The target is a DUF309 domain-containing protein from the TACK group of archaea.

Target sequence: MKATAQAAGLRVIDVRLDVDHSEVDVEGQGAPEWKCEVLDVVDVGSLEHVSEISPLRRGLELMSSGRFWEAHEVLESAWHSSAGPAKDALGFLIKCCAAAVHIQRGGYGTAARVASRAAAVSVDPSCMDGALSKLRSSCTSIEPDSISRVLREFAIGALGGTTSLSSLCG

Starting minibinder sequence: GKRWRFVWGNGDPRLVAMRALAVRLRRLYDESSDPAEKRRLDRAHRRLKEAFVRYAPTGQIVDLAAIAAQ

All structures and binding outcomes described here are computed predictions rather than measurements.

In terms of predicted binding, F52K is a setback from the starting design. The phenylalanine, in the binder's second helix, rests against target L17, S22 and V24, whereas the lysine variant cannot be placed reliably. This largely nonpolar patch probably accommodates a charge poorly.

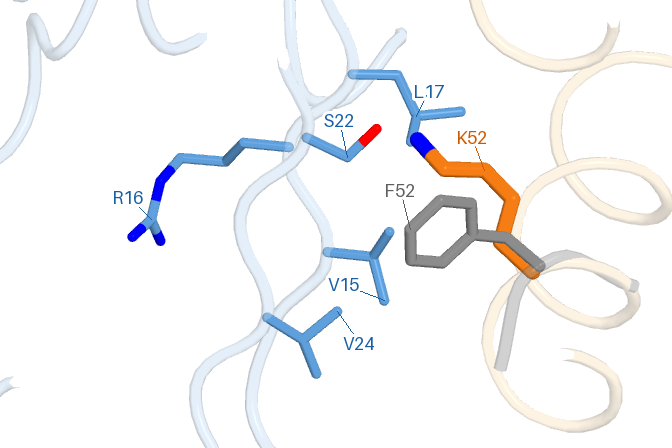
F52K laid onto the starting pose near target L17, S22 and V24, with the old side chain gray, the new one orange and target residues blue. These views use one predicted model apiece and draw its polar contacts as dashes; some don't hold up in repeat predictions, and the text doesn't count them.

With R3K, F6I and R19K, the binder is expected to bind about as before. In its strand, I6 loses the ring's contacts with target V26, P32 and V41, but I6 and K3 retain backbone hydrogen bonds to target V24 and V44, respectively. In the first helix, K19 keeps only a hydrogen bond to target S22. The starting design remains the working design.

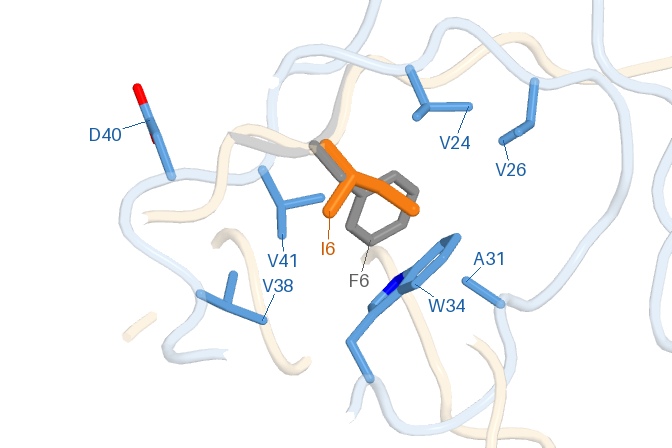
F6I beside target V24, V26, W34 and V41.

For the W4N variant, modelled binding strength persists, and the mutation is set aside. Asparagine gives up tryptophan's packing against target V26, V41 and D43 but preserves the backbone bond to V26, suggesting that strand pairing matters more here than the ring.

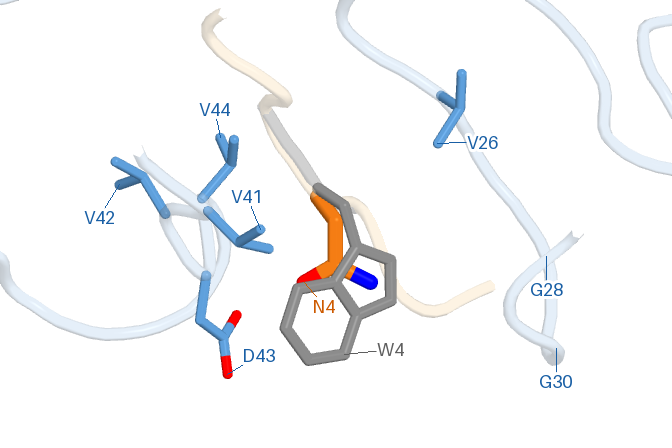
W4N near target V26, V41 and D43.

The combination W4D, A22I and R26W leaves predicted binding essentially unaffected and is not kept. D4 still pairs with target V26, despite lying near the like-charged D43. In the first helix, I22 adds contact with target Y108, while W26 trades salt bridges to target D18 and D145 for packing against P144, which may compensate.

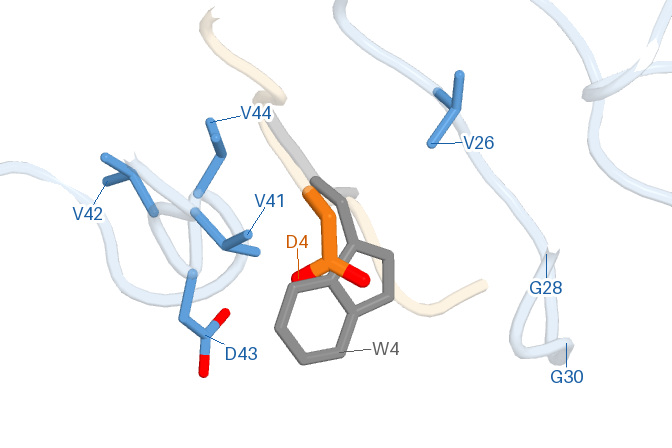
W4D near target V26 and D43.

When R5Q, G9E and A22G are tried, modelled binding drops, with no dependable placement on the target. Glutamine cannot reproduce R5's salt bridges to target D25 and E70, E9 introduces an acid near target D20, and G22 removes the methyl group that touched target L17. Any of these could contribute, and none is retained.

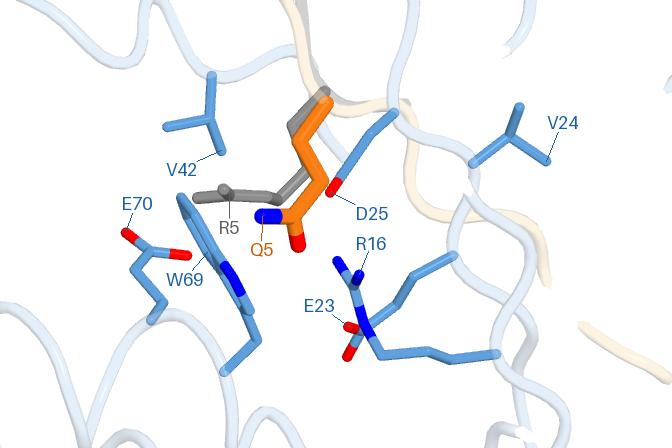
R5Q near target D25 and E70.

Following R3Y, V7A and N10S, the binder is predicted to bind about as tightly, so the working design stands. Y3 and A7 keep backbone bonds to target V44 and to L39 and D40, respectively, although A7 loses valine's packing. In the adjoining loop, S10 gives up contact with target D20. Strand pairing again survives side-chain changes.

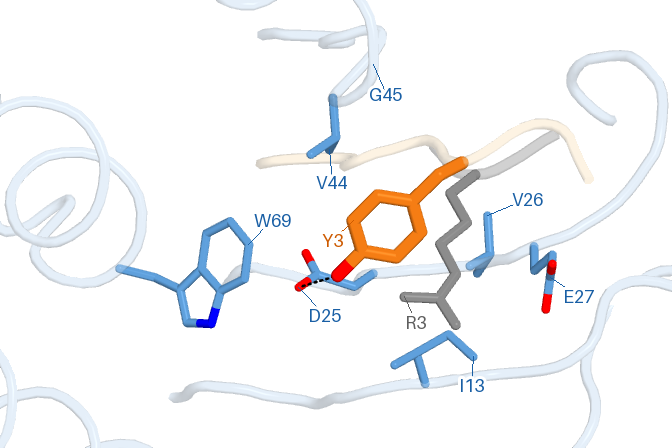
R3Y beside target I13, D25 and V44.

In terms of predicted binding, F52Y is a large improvement and gives the new working design. The ring still lies against target L17 and S22, and although contact with V24 goes, it now hydrogen-bonds to S22. Tyrosine plausibly suits this site by supplying a polar partner for serine while still covering leucine.

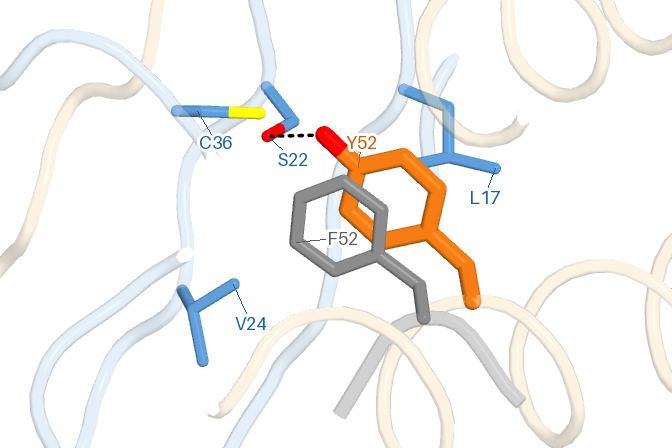
F52Y with target L17, S22 and V24.

With R5L, V23G and Q60L, the binder is expected to bind less readily, and all three are dropped. L5 keeps its backbone bond to target V42 but loses the salt bridges to D25 and E70. G23 gives up packing against target D18 and V19 and may loosen the first helix, while the loop residue L60 loses glutamine's hold on target E33. Their effects cannot be separated in this step.

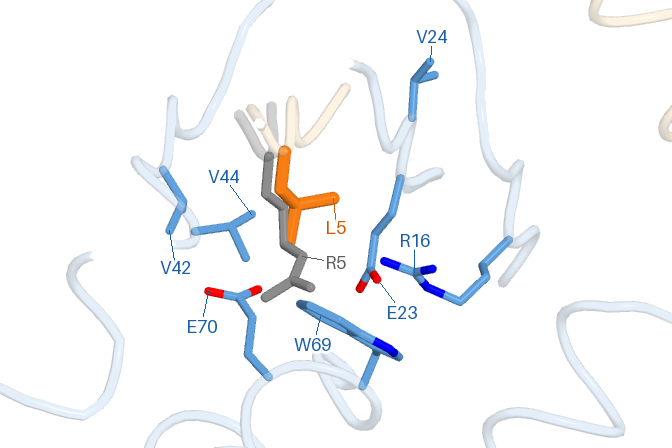
R5L near target E23, W69 and E70.

For the R19Y variant, predicted binding strength falls sharply, and the working design stays. Arginine hydrogen-bonds to the backbone of target D18 and touches H21 and S22, whereas tyrosine lies against L17, D18 and V19. Binder N10 and D12 also lose backbone bonds to target E37 and K35, so the cost may come from rearranging the neighboring loop.

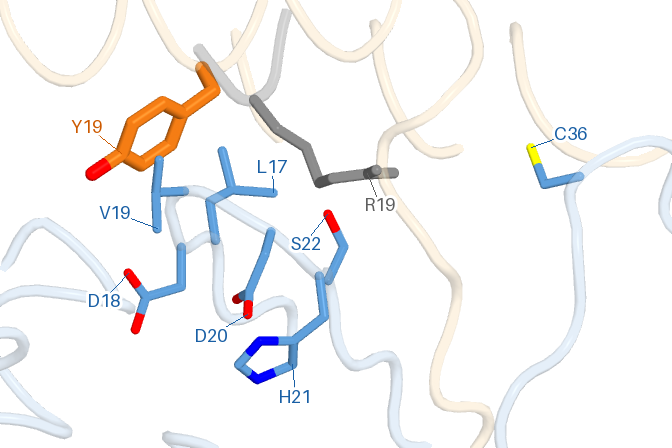
R19Y beside target L17 through S22.

Together, G1L, R5L and Y29H make little difference to computed binding and are not adopted. The terminal L1 touches target E27 and G28, and H29 keeps tyrosine's contact with target Y108 while adding P144. L5 again forfeits its salt bridges, while binder R3 picks up one to target D25. Since leucine is tolerated here, the earlier decline may owe more to V23G or Q60L.

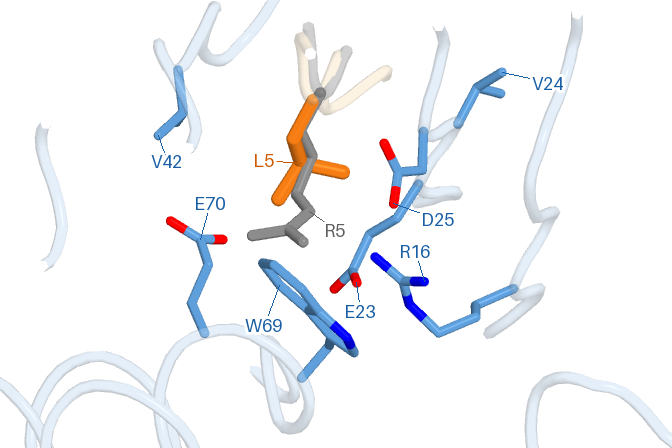
R5L near target D25, W69 and E70.

When L15N, R26E and D42G are tried, modelled binding drops steeply and no credible complex emerges, so they are discarded. L15 had rested on target K35 and C36, R26 had formed a salt bridge with target D18, and D42 had only grazed the target. Glutamate may be repelled by target D18 and D145, but lost leucine packing or a glycine-weakened second helix could also be responsible.

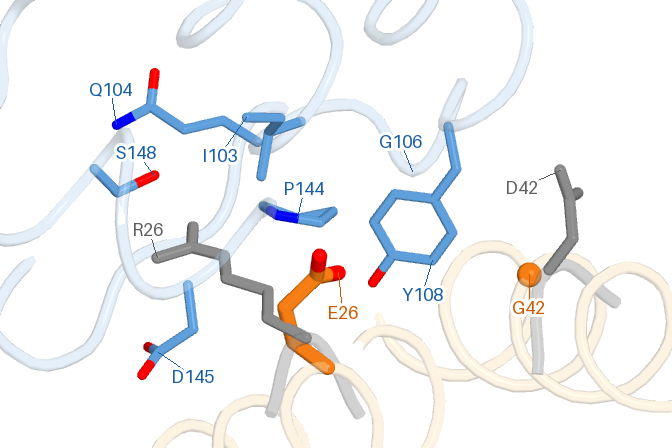
R26E and D42G laid onto the working design's pose near target I103, Y108, P144 and D145.

Following W8F, R19Y and P57R, the binder is predicted to bind more tightly, and this variant becomes the working design. F8 keeps tryptophan's backbone bond to target S22 and its packing against W34, C36 and V38, while adding V24. At the end of the second helix, R57 touches target W34 instead of T4 and P32. Y19 makes the same contacts as when it fared much worse alone, so its effect appears to depend on context, and no single mutation can be credited.

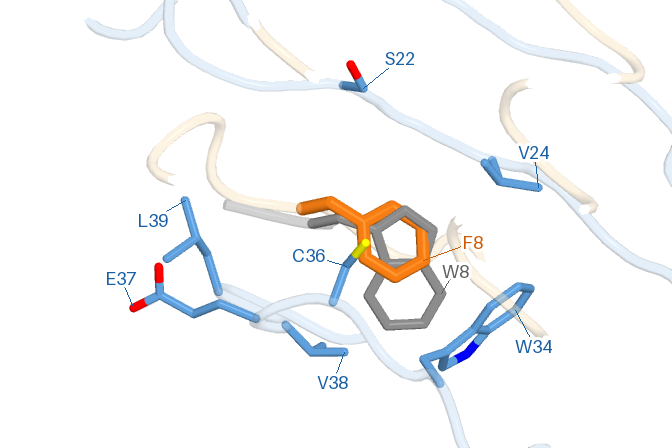
W8F among target V24, W34, C36 and V38.

In terms of predicted binding, W4H is neither a clear gain nor a loss, and W4 stays. Histidine sheds the packing against target V41 and D43 but, like asparagine and aspartate, retains the backbone bond to V26.

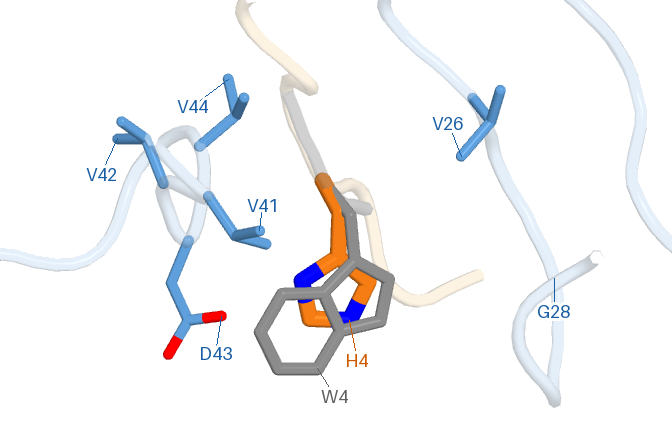
W4H near target V26, V41 and D43.

With K49H, the binder is expected to bind less readily, so lysine is retained. From the second helix, K49 forms a salt bridge with target D14 and a hydrogen bond to the backbone of target R105. Histidine touches target V15, L17 and R105 but makes neither bond, probably because it is shorter and mostly uncharged.

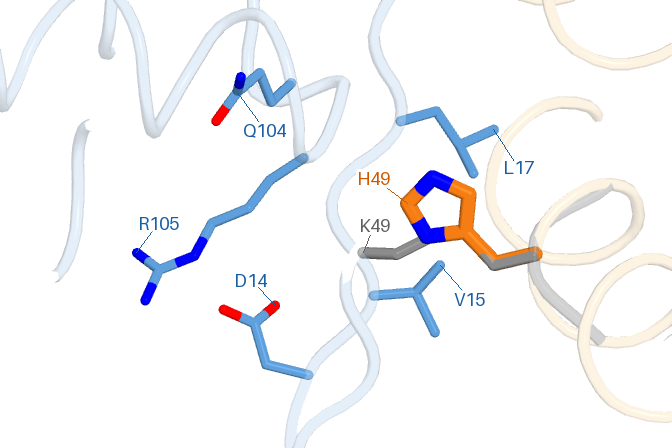
K49H near target D14, V15 and R105.

For the V7M, R26H and K49R variant, modelled binding strength holds, leaving the working design unchanged. M7 keeps its strand pairing and reaches target E23 and R67, while H26 preserves packing against target I103, Y108 and P144. R49 loses the bond to target R105 but maintains the salt bridge to D14, supporting the inference that a long, positive side chain matters here.

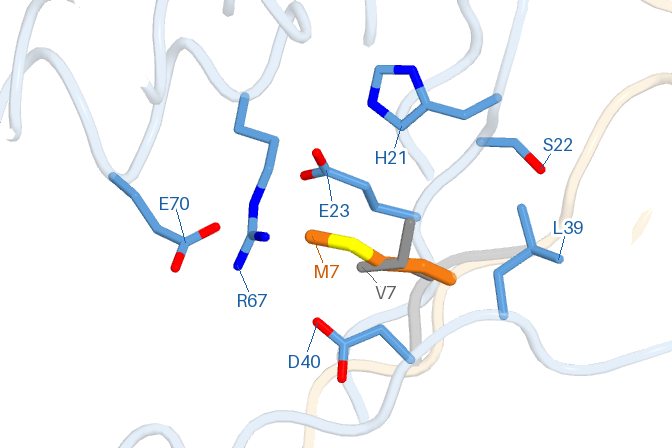
V7M near target E23, D40 and R67.

The mutation L48W gives much poorer predicted binding and is rejected. Both side chains meet target L17 from the second helix, but with tryptophan, binder K49 loses its salt bridge to target D14 and binder V53 loses contact with target V24. The bulkier ring probably shifts the helix.

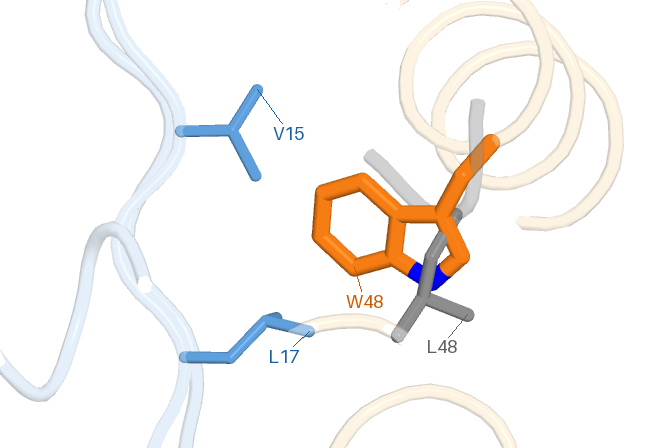
L48W beside target V15 and L17.

When R57Q is tried, modelled binding holds steady, and R57 remains. Glutamine keeps the contact with target W34 and adds target A7, so a positive charge seems unnecessary at this position.

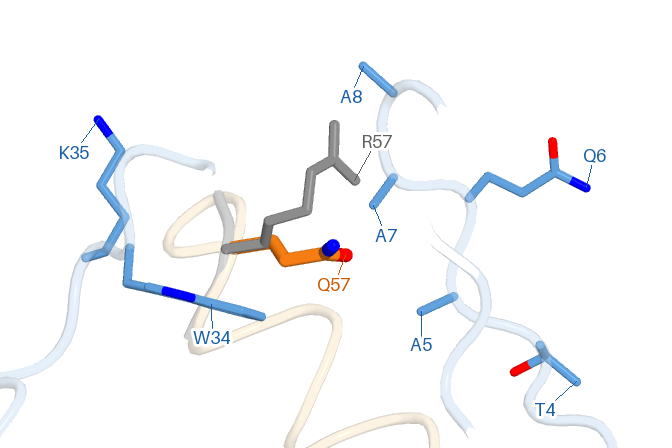
R57Q near target A7 and W34.

Following A22N, the binder is predicted to bind far less tightly, and alanine stays. The backbone hydrogen bond from position 22 to target Y108 disappears, asparagine presses against target L17, and binder V23 loses contact with target P144. Because isoleucine was tolerated in an earlier combination, a polar amide against leucine is a likelier explanation than size alone.

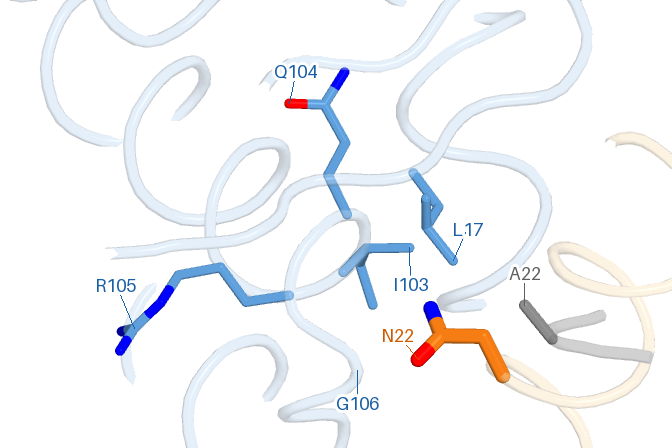
A22N near target L17 and I103.

The best design overall carries W8F, R19Y, F52Y and P57R, and is predicted to bind far better than the starting design, with a confidently modelled interface.

Final sequence: GKRWRFVFGNGDPRLVAMYALAVRLRRLYDESSDPAEKRRLDRAHRRLKEAYVRYARTGQIVDLAAIAAQ

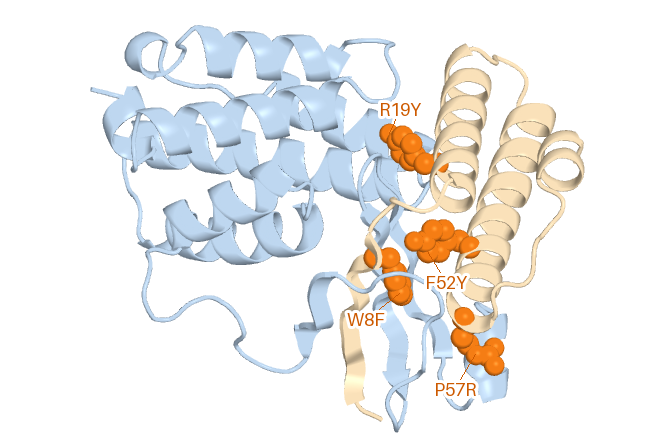
The final complex, with the target pale blue, the binder pale orange and side chains that differ from the start as orange spheres.

Against this target, the predictions favor a binder strand whose positions 2 to 9 pair with the target's backbone along S22 to G28 and E37 to V44. Side chains at positions 3 to 7 tolerate changes, especially at position 4, while position 8 places an aromatic ring against target V24, W34, C36 and V38.

The helices appear more selective. Around target L17, the predictions favor tyrosine at binder position 52 to hydrogen-bond with target S22, leucine at 48 and a nonpolar residue such as alanine at 22. Position 49 is best served by lysine or arginine reaching target D14, and position 26 accepts arginine or a ring against target Y108 and P144. They disfavor lysine at 52, tryptophan at 48, asparagine at 22 and histidine at 49. Glutamate at 26 and glycines in the helices are suspect, though never tested alone, and tyrosine at 19 is supported only alongside F8 and R57.